Designing a nanobody against a GIY-YIG nuclease family protein

The target is a GIY-YIG nuclease family protein from Thiolapillus sp., or possibly one domain of it. Its site combines a helical face with neighboring strands and loops. All structures and binding effects described here are inferred by computation, not observed in experiments.

Target sequence: MSLLYHPSTIRVRKIILSNWSLLQARTEVAKIFSRPPLIAYKRDTNIRDMLVRSKLRQPATRTPGTTPCNQEKCKTCPFICTNVSIKGPKSKMNITKQFNCQTYNIVYVIHCTKCAKLYIGETGRTLDTRFKEHLADIKHHRDKPVANHFNQAGHSIHNIRVKGLWLLFTDNASDRKDMESHLIDKLGSRRPGGINENYCFTVLSS

Starting nanobody, numbered sequentially along the chain: QVQLVESGGGLVQAEGSLRLSCLVSGDISPLYVLGWYRQAPGKQREFVARIFETGATKYADSVRGRFTISKDNSKKTLYLQMGSLQPEDTAVYYCRLDSDGDYWGQGTQVTVSS

A model of the two together, with the target as the first chain:
């Protein structure tokens, strides 16, 4: 009889109500639906993209980090890591932006669950498109940093996890590469502490 | 609520100097990028300089060695020191913050006369 109030239910309700009033003040979606949309990336470019391209009928809780897109044929979903914390040899950071497998114009990280090493990369295409290229490189034993790491003894495709790090609002490869370089430096993902190659002369790659 | 307010623009002779300021108000994430962009009449907005939360900087090739980006964390202010100004530097200069969202100032006019 006294189970009418559940602490987790109250906390979720407070989060939804505070975000709902912001969405109602700023979006036409509030006129069409009485509840927040399920695709809960907001702010600038990502909010516009989600409102235009994919509309879900259910309210969503906005959650930083990467979620599976749950599309029927997505091969990237099983590798998604939803944890918003990332630790490298040099520092730790929290992920504050939202991603899924179909997010594009991003900096992303591949994490090895066997040895905790990181690879940081960028793509102007979707996370899914770029990540499948890494999987193909592994399968075909191509001479690439990610493939070389996961094809070594004691490693396998089961050790791969991927998530977004930073979403760019400009469609500019220079901005994306500058952020990639910054995050590589910040987290320390270059060899030998990580999987990324060094900048100069590729001297340490062999 | 994040707001960006630029100041310091104006008219200056070629080879002169200006210092632009951008006051950042509101709460921002520990990870961010602050930067300057510019737009000349009839052209697309272009990157000038950026500074990361760590203090690391990047510059467009056209301004490297002439412009210096900096920040003062205690004053929440971004700066652009512009030296050796040329007529080609004439533009509206915008302050930008990439943080939890993408924020832009309203811009400040810089005019370099020959």
């Amino acid at each position: 009889m006294s189970l009418l109030y559940h602490p987790s239910t109250i906390r979720v309700r407070k989060i939804i109500l505070s975000n709902w009033s912001l969405l109602q003040a700023r979006t036409e979606v509030a006129k069409i639906f009485s509840r927040p949309p399920l695709i809960a990336y907001k702010r600038d470019t990502n909010i516009r993209d989600m409102l235009v391209r994919s509309k879900l009928r259910q309210p969503a809780t906005r959650t930083p980090g990467t979620t599976p897109c749950n599309q029927e044929k997505c091969k990237t979903c099983p590798f998604i890591c939803t944890n918003v914390s990332i630790k490298g040899p040099k520092s730790k950071m929290n992920i504050t932006k939202q991603f899924n497998c179909q997010t594009y114009n991003i900096v992303y990280v591949i994490h090895c669950t066997k040895c905790a090493k990181l690879y940081i990369g960028e793509t102007g295409r979707t996370l899914d498109t770029r990540f499948k290229e890494h999987l193909a490189d592994i399968k075909h034993h191509r001479d690439k940093p990610v493939a070389n790491h996961f094809n070594q003894a004691g490693h396998s495709i089961h050790n791969i996890r991927v998530k977004g790090l930073w979403l760019l609002f400009t469609d500019n490869a220079s901005d994306r590469k500058d952020m990639e370089s910054h995050l590589i430096d910040k987290l320390g993902s270059r060899r030998p502490g990580g999987i990324n190659e060094n900048y100069c002369f590729t001297v340490l790659s062999s | 609520q994040v707001q960006l307010v630029e100041s310091g623009g104006g008219l200056v002779q070629a080879e002169g100097s200006l210092r632009l300021s951008c006051l950042v108000s509101g709460d921002i994430s520990p990870l961010y990028v602050l930067g300057w962009y510019r737009q000349a009449p009839g052209k697309q907005r272009e990157f000038v300089a950026r500074i990361f939360e760590t203090g690391a900087t990047k510059y467009a090739d056209s301004v490297r060695g002439r412009f210096t980006i900096s920040k003062d964390n205690s004053k929440k202010t971004l700066y652009l020191q512009m030296g050796s100004l040329q007529p080609e530097d004439t533009a509206v200069y915008y302050c930008r913050l990439d943080s939890d969202g993408d924020y832009w100032g309203q811009g400040t006019q810089v005019t370099v006369s020959s």

On the target, the helical face carries Asp175, Asp178, Met179, His182 and Lys186. Met93 and Trp166 lie in strands, and Lys97 and Phe169 in loops. The nanobody meets them mainly through its three binding loops, CDR1, CDR2 and CDR3. Each candidate makes two substitutions in the nanobody and is compared with the best design so far, initially the starting sequence.

What happens with Glu53 to Tyr in CDR2 and Asp100 to Ala in CDR3? The candidate ranks far worse. Glu53 hydrogen-bonds to the target's His182 and forms a salt bridge with Lys186, whereas the uncharged tyrosine only rests against that lysine, in a different pose. Position 100 makes marginal contact either way, so the lost polar pairing is the likelier cause.

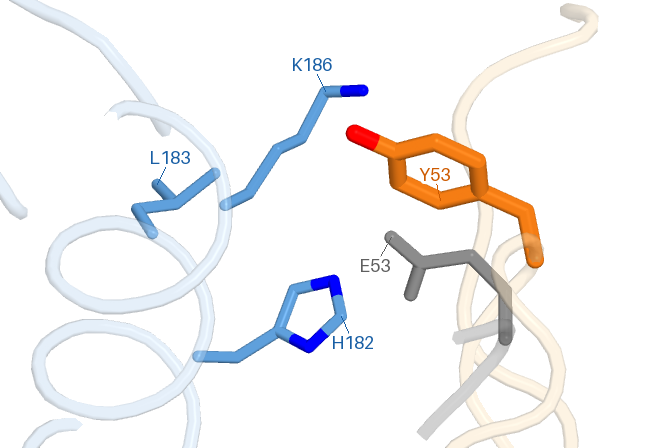
Glu53 to Tyr beside the target's His182 and Lys186, with the old side chain gray, the new one orange and target residues blue. In every panel, a dashed line is a polar contact in that particular model; the text counts only contacts that most of the models share.

How do Arg96 to Lys and Asp98 to Phe, both in CDR3, fare? The calculation strongly disfavors them and finds no reliable binding arrangement. Arg96 ordinarily pairs with the target's Asp175, while Asp98 pairs with Lys97, hydrogen-bonds to Trp166 and lies against Trp166 and Phe169. Lysine keeps its position's charge, but phenylalanine can make neither of the aspartate's polar bonds.

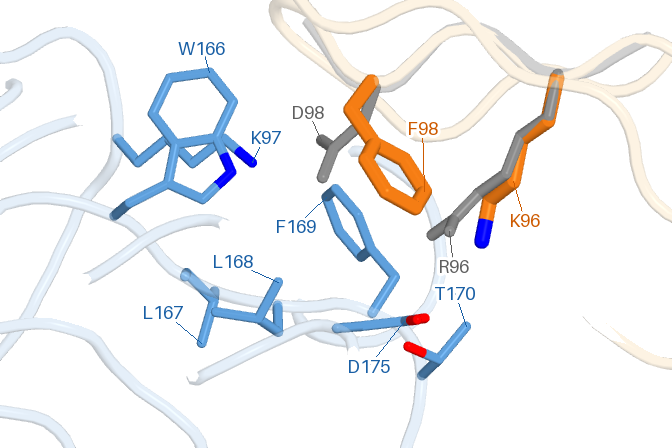
Asp98 to Phe and Arg96 to Lys, overlaid on the earlier pose near the target's Lys97, Trp166 and Asp175.

What of Tyr32 to Ile in CDR1 with Asp102 to Arg in CDR3? This is a far poorer predicted binder, with no dependable pose. Tyr32 only grazes the target's Trp166, and Asp102 rests on Phe169. Reversing a charge in CDR3 may unsettle the loop, but the contacts do not single out either substitution.

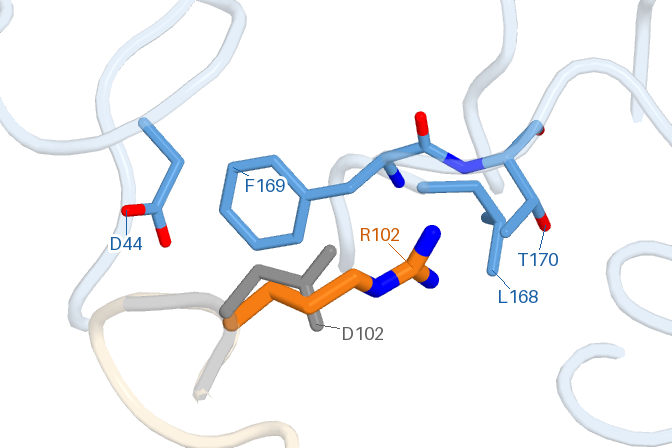
Asp102 to Arg, overlaid on the earlier pose near the target's Phe169.

Where do Lys58 to Asp in CDR2 and Asp98 to Gly in CDR3 leave the design? It ranks far worse and cannot be placed with confidence. Lys58 lies against the target's Asp178, where another acid could be repelled. Glycine also removes the side chain that engages the target's Lys97 and Trp166.

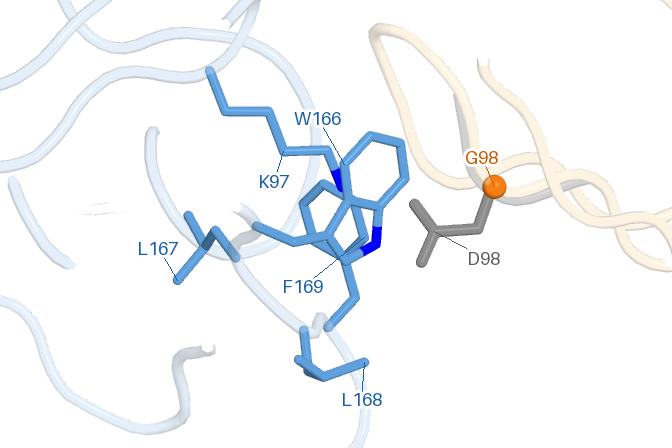
Asp98 to Gly, overlaid on the earlier pose near the target's Lys97 and Trp166.

What follows from Val33 to Leu in CDR1 and Phe52 to Asn in CDR2? The pair is disfavored by the calculation. In a different pose, leucine reaches the target's Met179 more fully than valine does. However, Phe52 covers Asp178, Met179 and His182, while the small, polar asparagine hardly reaches His182. Losing that broad ring probably outweighs the gain.

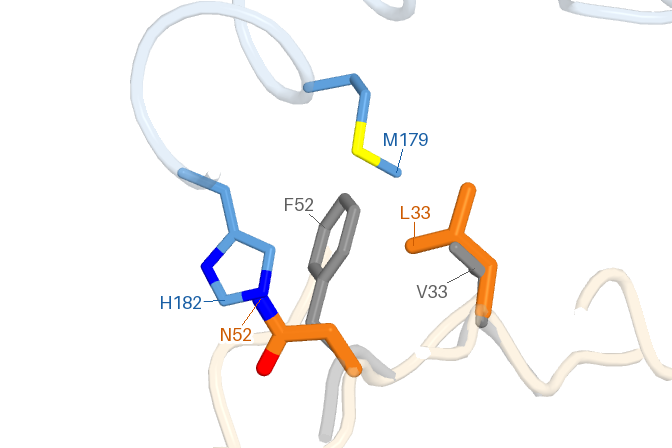
Phe52 to Asn and Val33 to Leu by the target's Met179 and His182, with the old binder overlaid on the new pose.

How does the design respond to Glu53 to Asp in CDR2 and Asp98 to Asn in CDR3? It ranks far worse and sits differently. The shorter acid at 53 keeps both bonds to the target's His182 and Lys186. The neutral asparagine loses the bonds to Lys97 and Trp166 and only brushes the aromatic residues, which suggests that charge at 98 matters.

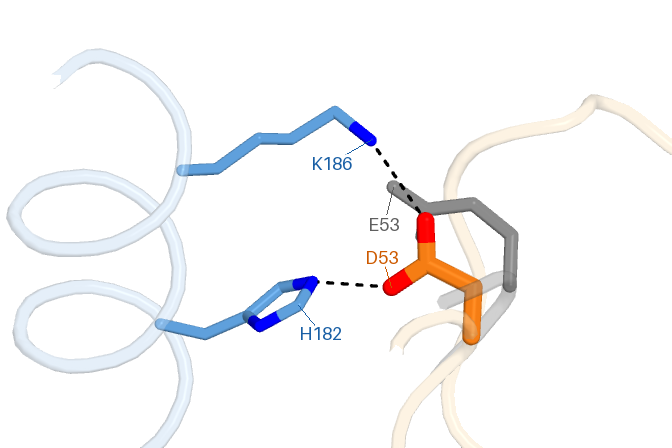
Glu53 to Asp beside the target's His182 and Lys186.

What about Leu31 to Lys in CDR1 with Tyr103 to His in CDR3? The candidate is a poorer predicted binder, in a different pose. Like leucine, lysine lies against the target's Met93 and Trp166, but it brings a positive charge close to Lys186, a plausible source of repulsion. Neither residue at 103 makes lasting contact.

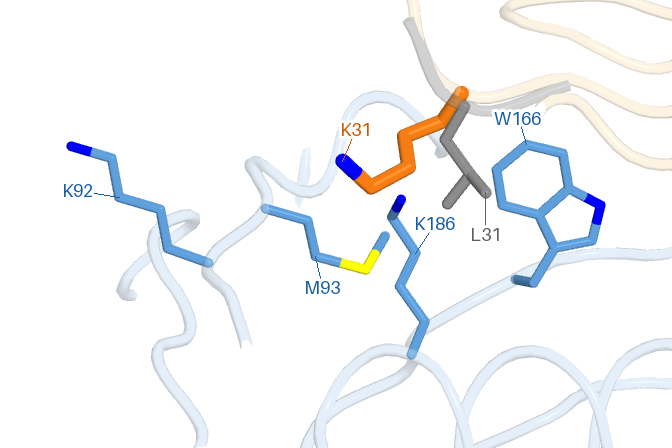
Leu31 to Lys near the target's Met93, Trp166 and Lys186, with the old binder overlaid on the new pose.

How do Arg50 to Thr and Lys58 to Pro, both in CDR2, compare? They rank far worse, and the pose changes. Arg50 forms salt bridges with the target's Asp175 and Asp178, whereas threonine has no stable contact. Proline still touches Asp178, but the candidate has lost two positive charges facing an acidic patch, probably at considerable cost.

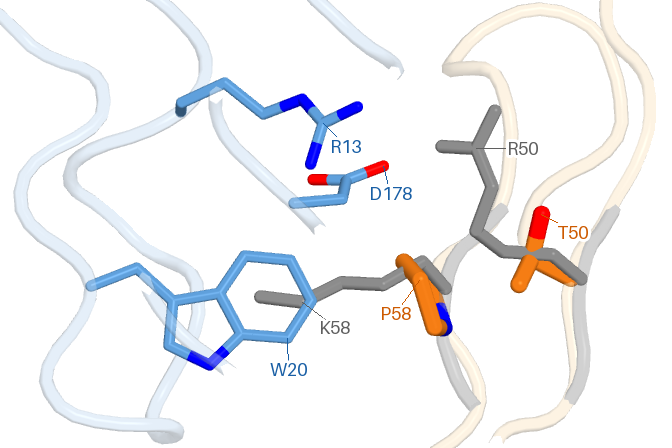
Arg50 to Thr and Lys58 to Pro near the target's Asp178, with the old binder overlaid on the new pose.

What comes of Tyr32 to Asn in CDR1 and Asp98 to Leu in CDR3? The calculation disfavors them. In a different pose, position 32 loses its faint contact with the target's Trp166, and leucine at 98 only skims that ring. A hydrophobic side chain seems a poor replacement for the acid, despite the aromatic surroundings.

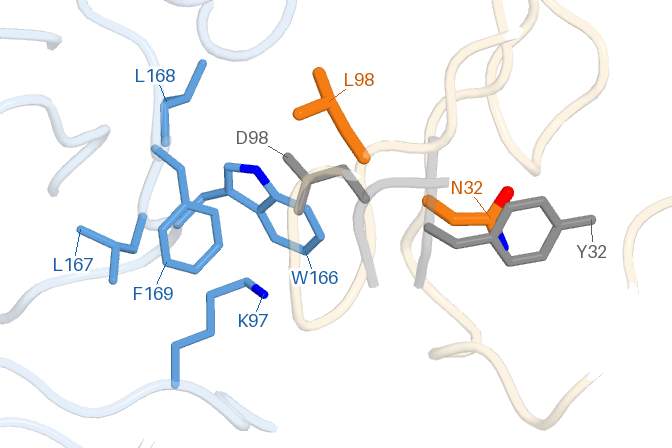
Asp98 to Leu and Tyr32 to Asn near the target's Lys97, Trp166 and Phe169.

What is the effect of Arg50 to Gly in CDR2 and Gly101 to Pro in CDR3? The candidate ranks far worse, and no trustworthy pose emerges. Glycine at 50 has no side chain to pair with the target's Asp175 and Asp178. Gly101 only grazes Phe169, though a rigid proline there could also distort CDR3.

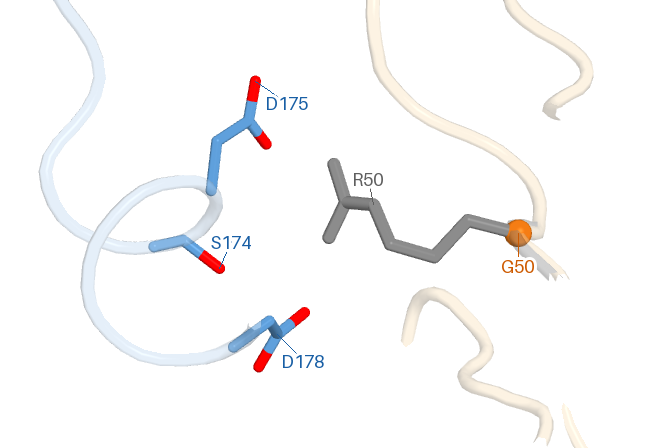
Arg50 to Gly, overlaid on the earlier pose near the target's Asp175 and Asp178.

How do Ala56 to Ser in CDR2 and Asp100 to Glu in CDR3 perform? They are favored by the calculation, and the candidate becomes the best design so far. The pose is different, yet position 56 makes no lasting contact before or after, and position 100 loses its light touch on the target's Thr96. These contacts do not explain the gain.

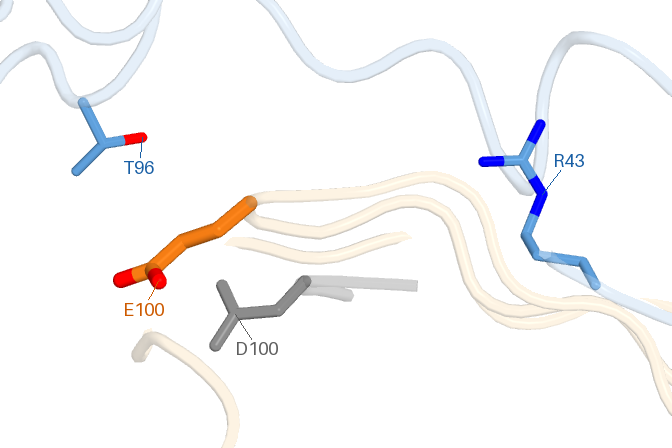
Asp100 to Glu near the target's Arg43 and Thr96.

What happens when Pro30 to Asp and Leu31 to Ile are added in CDR1? The result is a better predicted binder, and both are carried forward. Position 30 stays clear of the target. As the pose shifts, isoleucine keeps leucine's current contacts with the target's Met93, Trp166 and Leu183, and exchanges Met179 for Lys186. Its branched shape may suit this largely hydrophobic patch, or removing proline may help the loop settle.

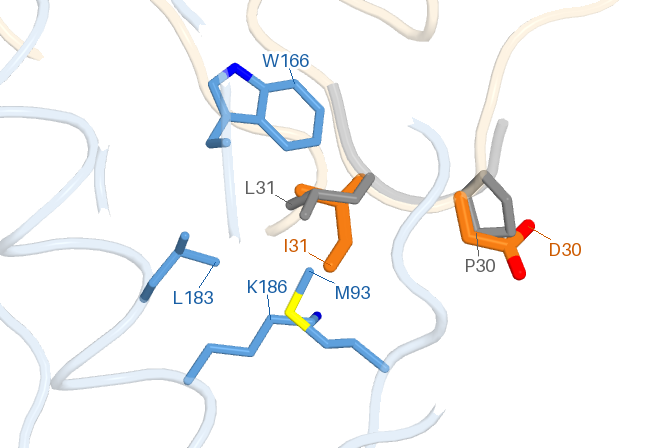
Leu31 to Ile and Pro30 to Asp near the target's Met93, Trp166, Leu183 and Lys186, with the old binder overlaid on the new pose.

What of Phe52 to Arg and Glu53 to Ser in CDR2? The candidate ranks far worse, with no convincing placement. It gives up both the ring that covers the target's Asp178, Met179 and His182 and the acid that engages His182 and Lys186. Much of the hold on the helix probably goes with them.

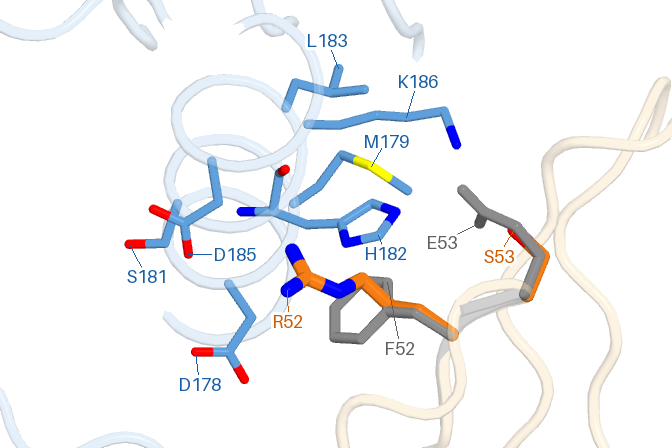
Phe52 to Arg and Glu53 to Ser, overlaid on the earlier pose near the target's Met179, His182 and Lys186.

Where do Thr57 to Ser in CDR2 and Asp98 to Tyr in CDR3 lead? They give a far poorer predicted binder. Position 57 has no stable contact either way. Tyrosine trades the bonds to the target's Lys97 and Trp166 for contact with Leu168 and a hydrogen bond to the Phe169 backbone. The pose shifts, and the nanobody's Glu100 picks up the target's Thr96 and Lys97. Meanwhile its framework Tyr37, Arg50 and Phe52 each lose a contact with the helix, suggesting that the bulky ring is accommodated at the helix's expense.

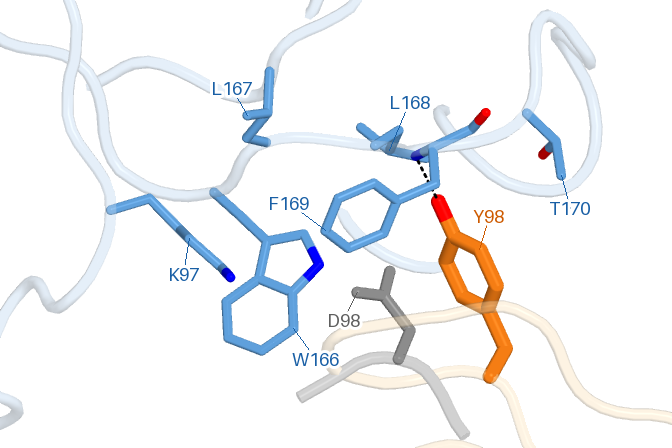
Asp98 to Tyr near the target's Lys97, Trp166, Leu168 and Phe169.

How does returning Ile31 to Leu in CDR1, with Glu53 to Asp in CDR2, turn out? It ranks worse. In a shifted pose, leucine keeps isoleucine's contacts and adds the target's Met179, while aspartate still bonds to His182 and Lys186. No contact is lost at either position, so any explanation may lie in finer geometry.

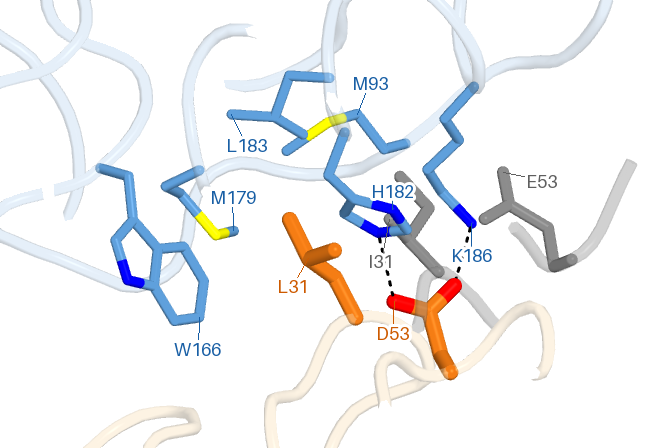
Ile31 to Leu and Glu53 to Asp near the target's Trp166, Met179, His182 and Lys186.

What do Tyr59 to Arg in CDR2 and Asp98 to Gly in CDR3 bring? The calculation strongly disfavors them, and the pose changes. Neither residue at 59 holds a contact. Glycine loses the bonds to the target's Lys97 and Trp166 and scarcely touches the latter, again pointing to the removal of the acid.

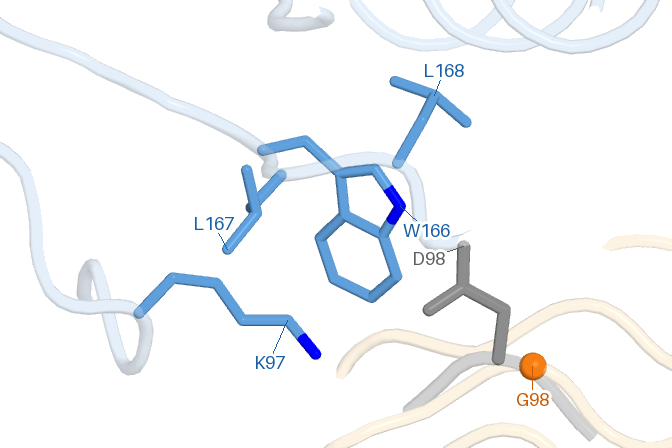
Asp98 to Gly near the target's Lys97 and Trp166.

What about Asp98 to Glu with a return of Glu100 to Asp, both in CDR3? This candidate ranks better and becomes the best design so far. Glutamate rests on the target's Phe169, giving up the bonds to Lys97 and Trp166, so those bonds are not essential. Position 100 goes from grazing the target's Thr96 and Lys97 to hydrogen-bonding with Thr96. As the pose shifts, the nanobody's Arg96 leaves Asp175 for a hydrogen bond to Thr170, its Tyr37 also releases Asp175, and its Ile31 leaves Leu183. CDR3 may fit the target's loops better while keeping its charge, though neither substitution can be credited alone.

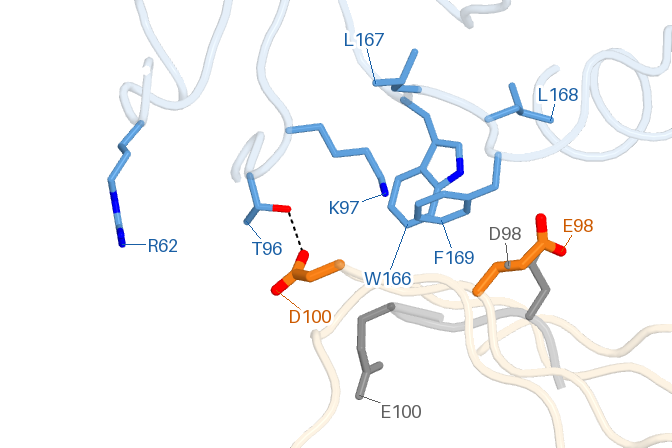
Asp98 to Glu and Glu100 to Asp near the target's Thr96, Lys97, Trp166 and Phe169.

How do Val33 to Ala in CDR1 and Arg50 to Lys in CDR2 fare? They rank far worse. Lysine keeps both salt bridges to the target's Asp175 and Asp178, and alanine loses only a faint contact with Met179. In the shifted pose, the nanobody's Tyr32 gains Trp166 and Met179, and its Lys58 pairs with Asp178. But its Ile31 loses Trp166 and Lys186, and its Phe52 loses Met179. The smaller side chains may disturb the surrounding packing even though the charges still match.

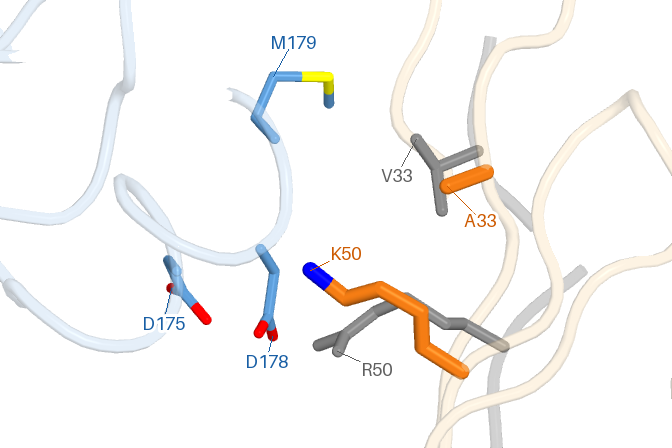
Arg50 to Lys and Val33 to Ala near the target's Asp175, Asp178 and Met179.

The best design overall carries Pro30 to Asp, Leu31 to Ile, Ala56 to Ser and Asp98 to Glu, with position 100 back at aspartate. It ranks far better than the start, and its interface is predicted with confidence.

Final sequence: QVQLVESGGGLVQAEGSLRLSCLVSGDISDIYVLGWYRQAPGKQREFVARIFETGSTKYADSVRGRFTISKDNSKKTLYLQMGSLQPEDTAVYYCRLESDGDYWGQGTQVTVSS

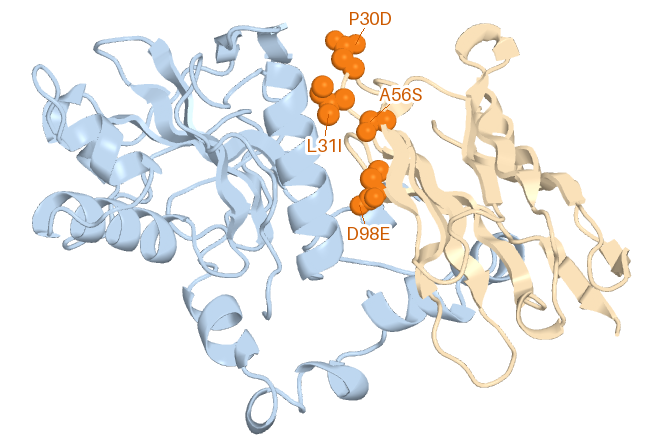
The final complex, with the target pale blue, the binder pale orange and side chains that differ from the start as orange spheres.

Because substitutions come in pairs, preferences at single positions remain inferences. Along the target's helix, the predictions favor arginine at binder position 50 to pair with Asp175 and Asp178, phenylalanine at 52 to cover Met179 and His182, and glutamate at 53 to engage His182 and Lys186. The binder's Thr54 and Lys58 add packing on this face. Against the target's Met93 and Trp166, they favor a hydrophobic side chain at 31, with isoleucine in the best design.

At the target's loops, the predictions favor an acidic CDR3. The binder's Glu98 and Asp102 rest on Phe169, while its Arg96, Asp100 and Ser99 backbone hydrogen-bond to the target's Thr170, Thr96 and Lys97, respectively. The calculations argue against removing the acid at 98, placing a positive charge at 31 or an acid at 58, replacing the ring at 52, and shortening the side chains at 50 or 53, even when their charge is kept.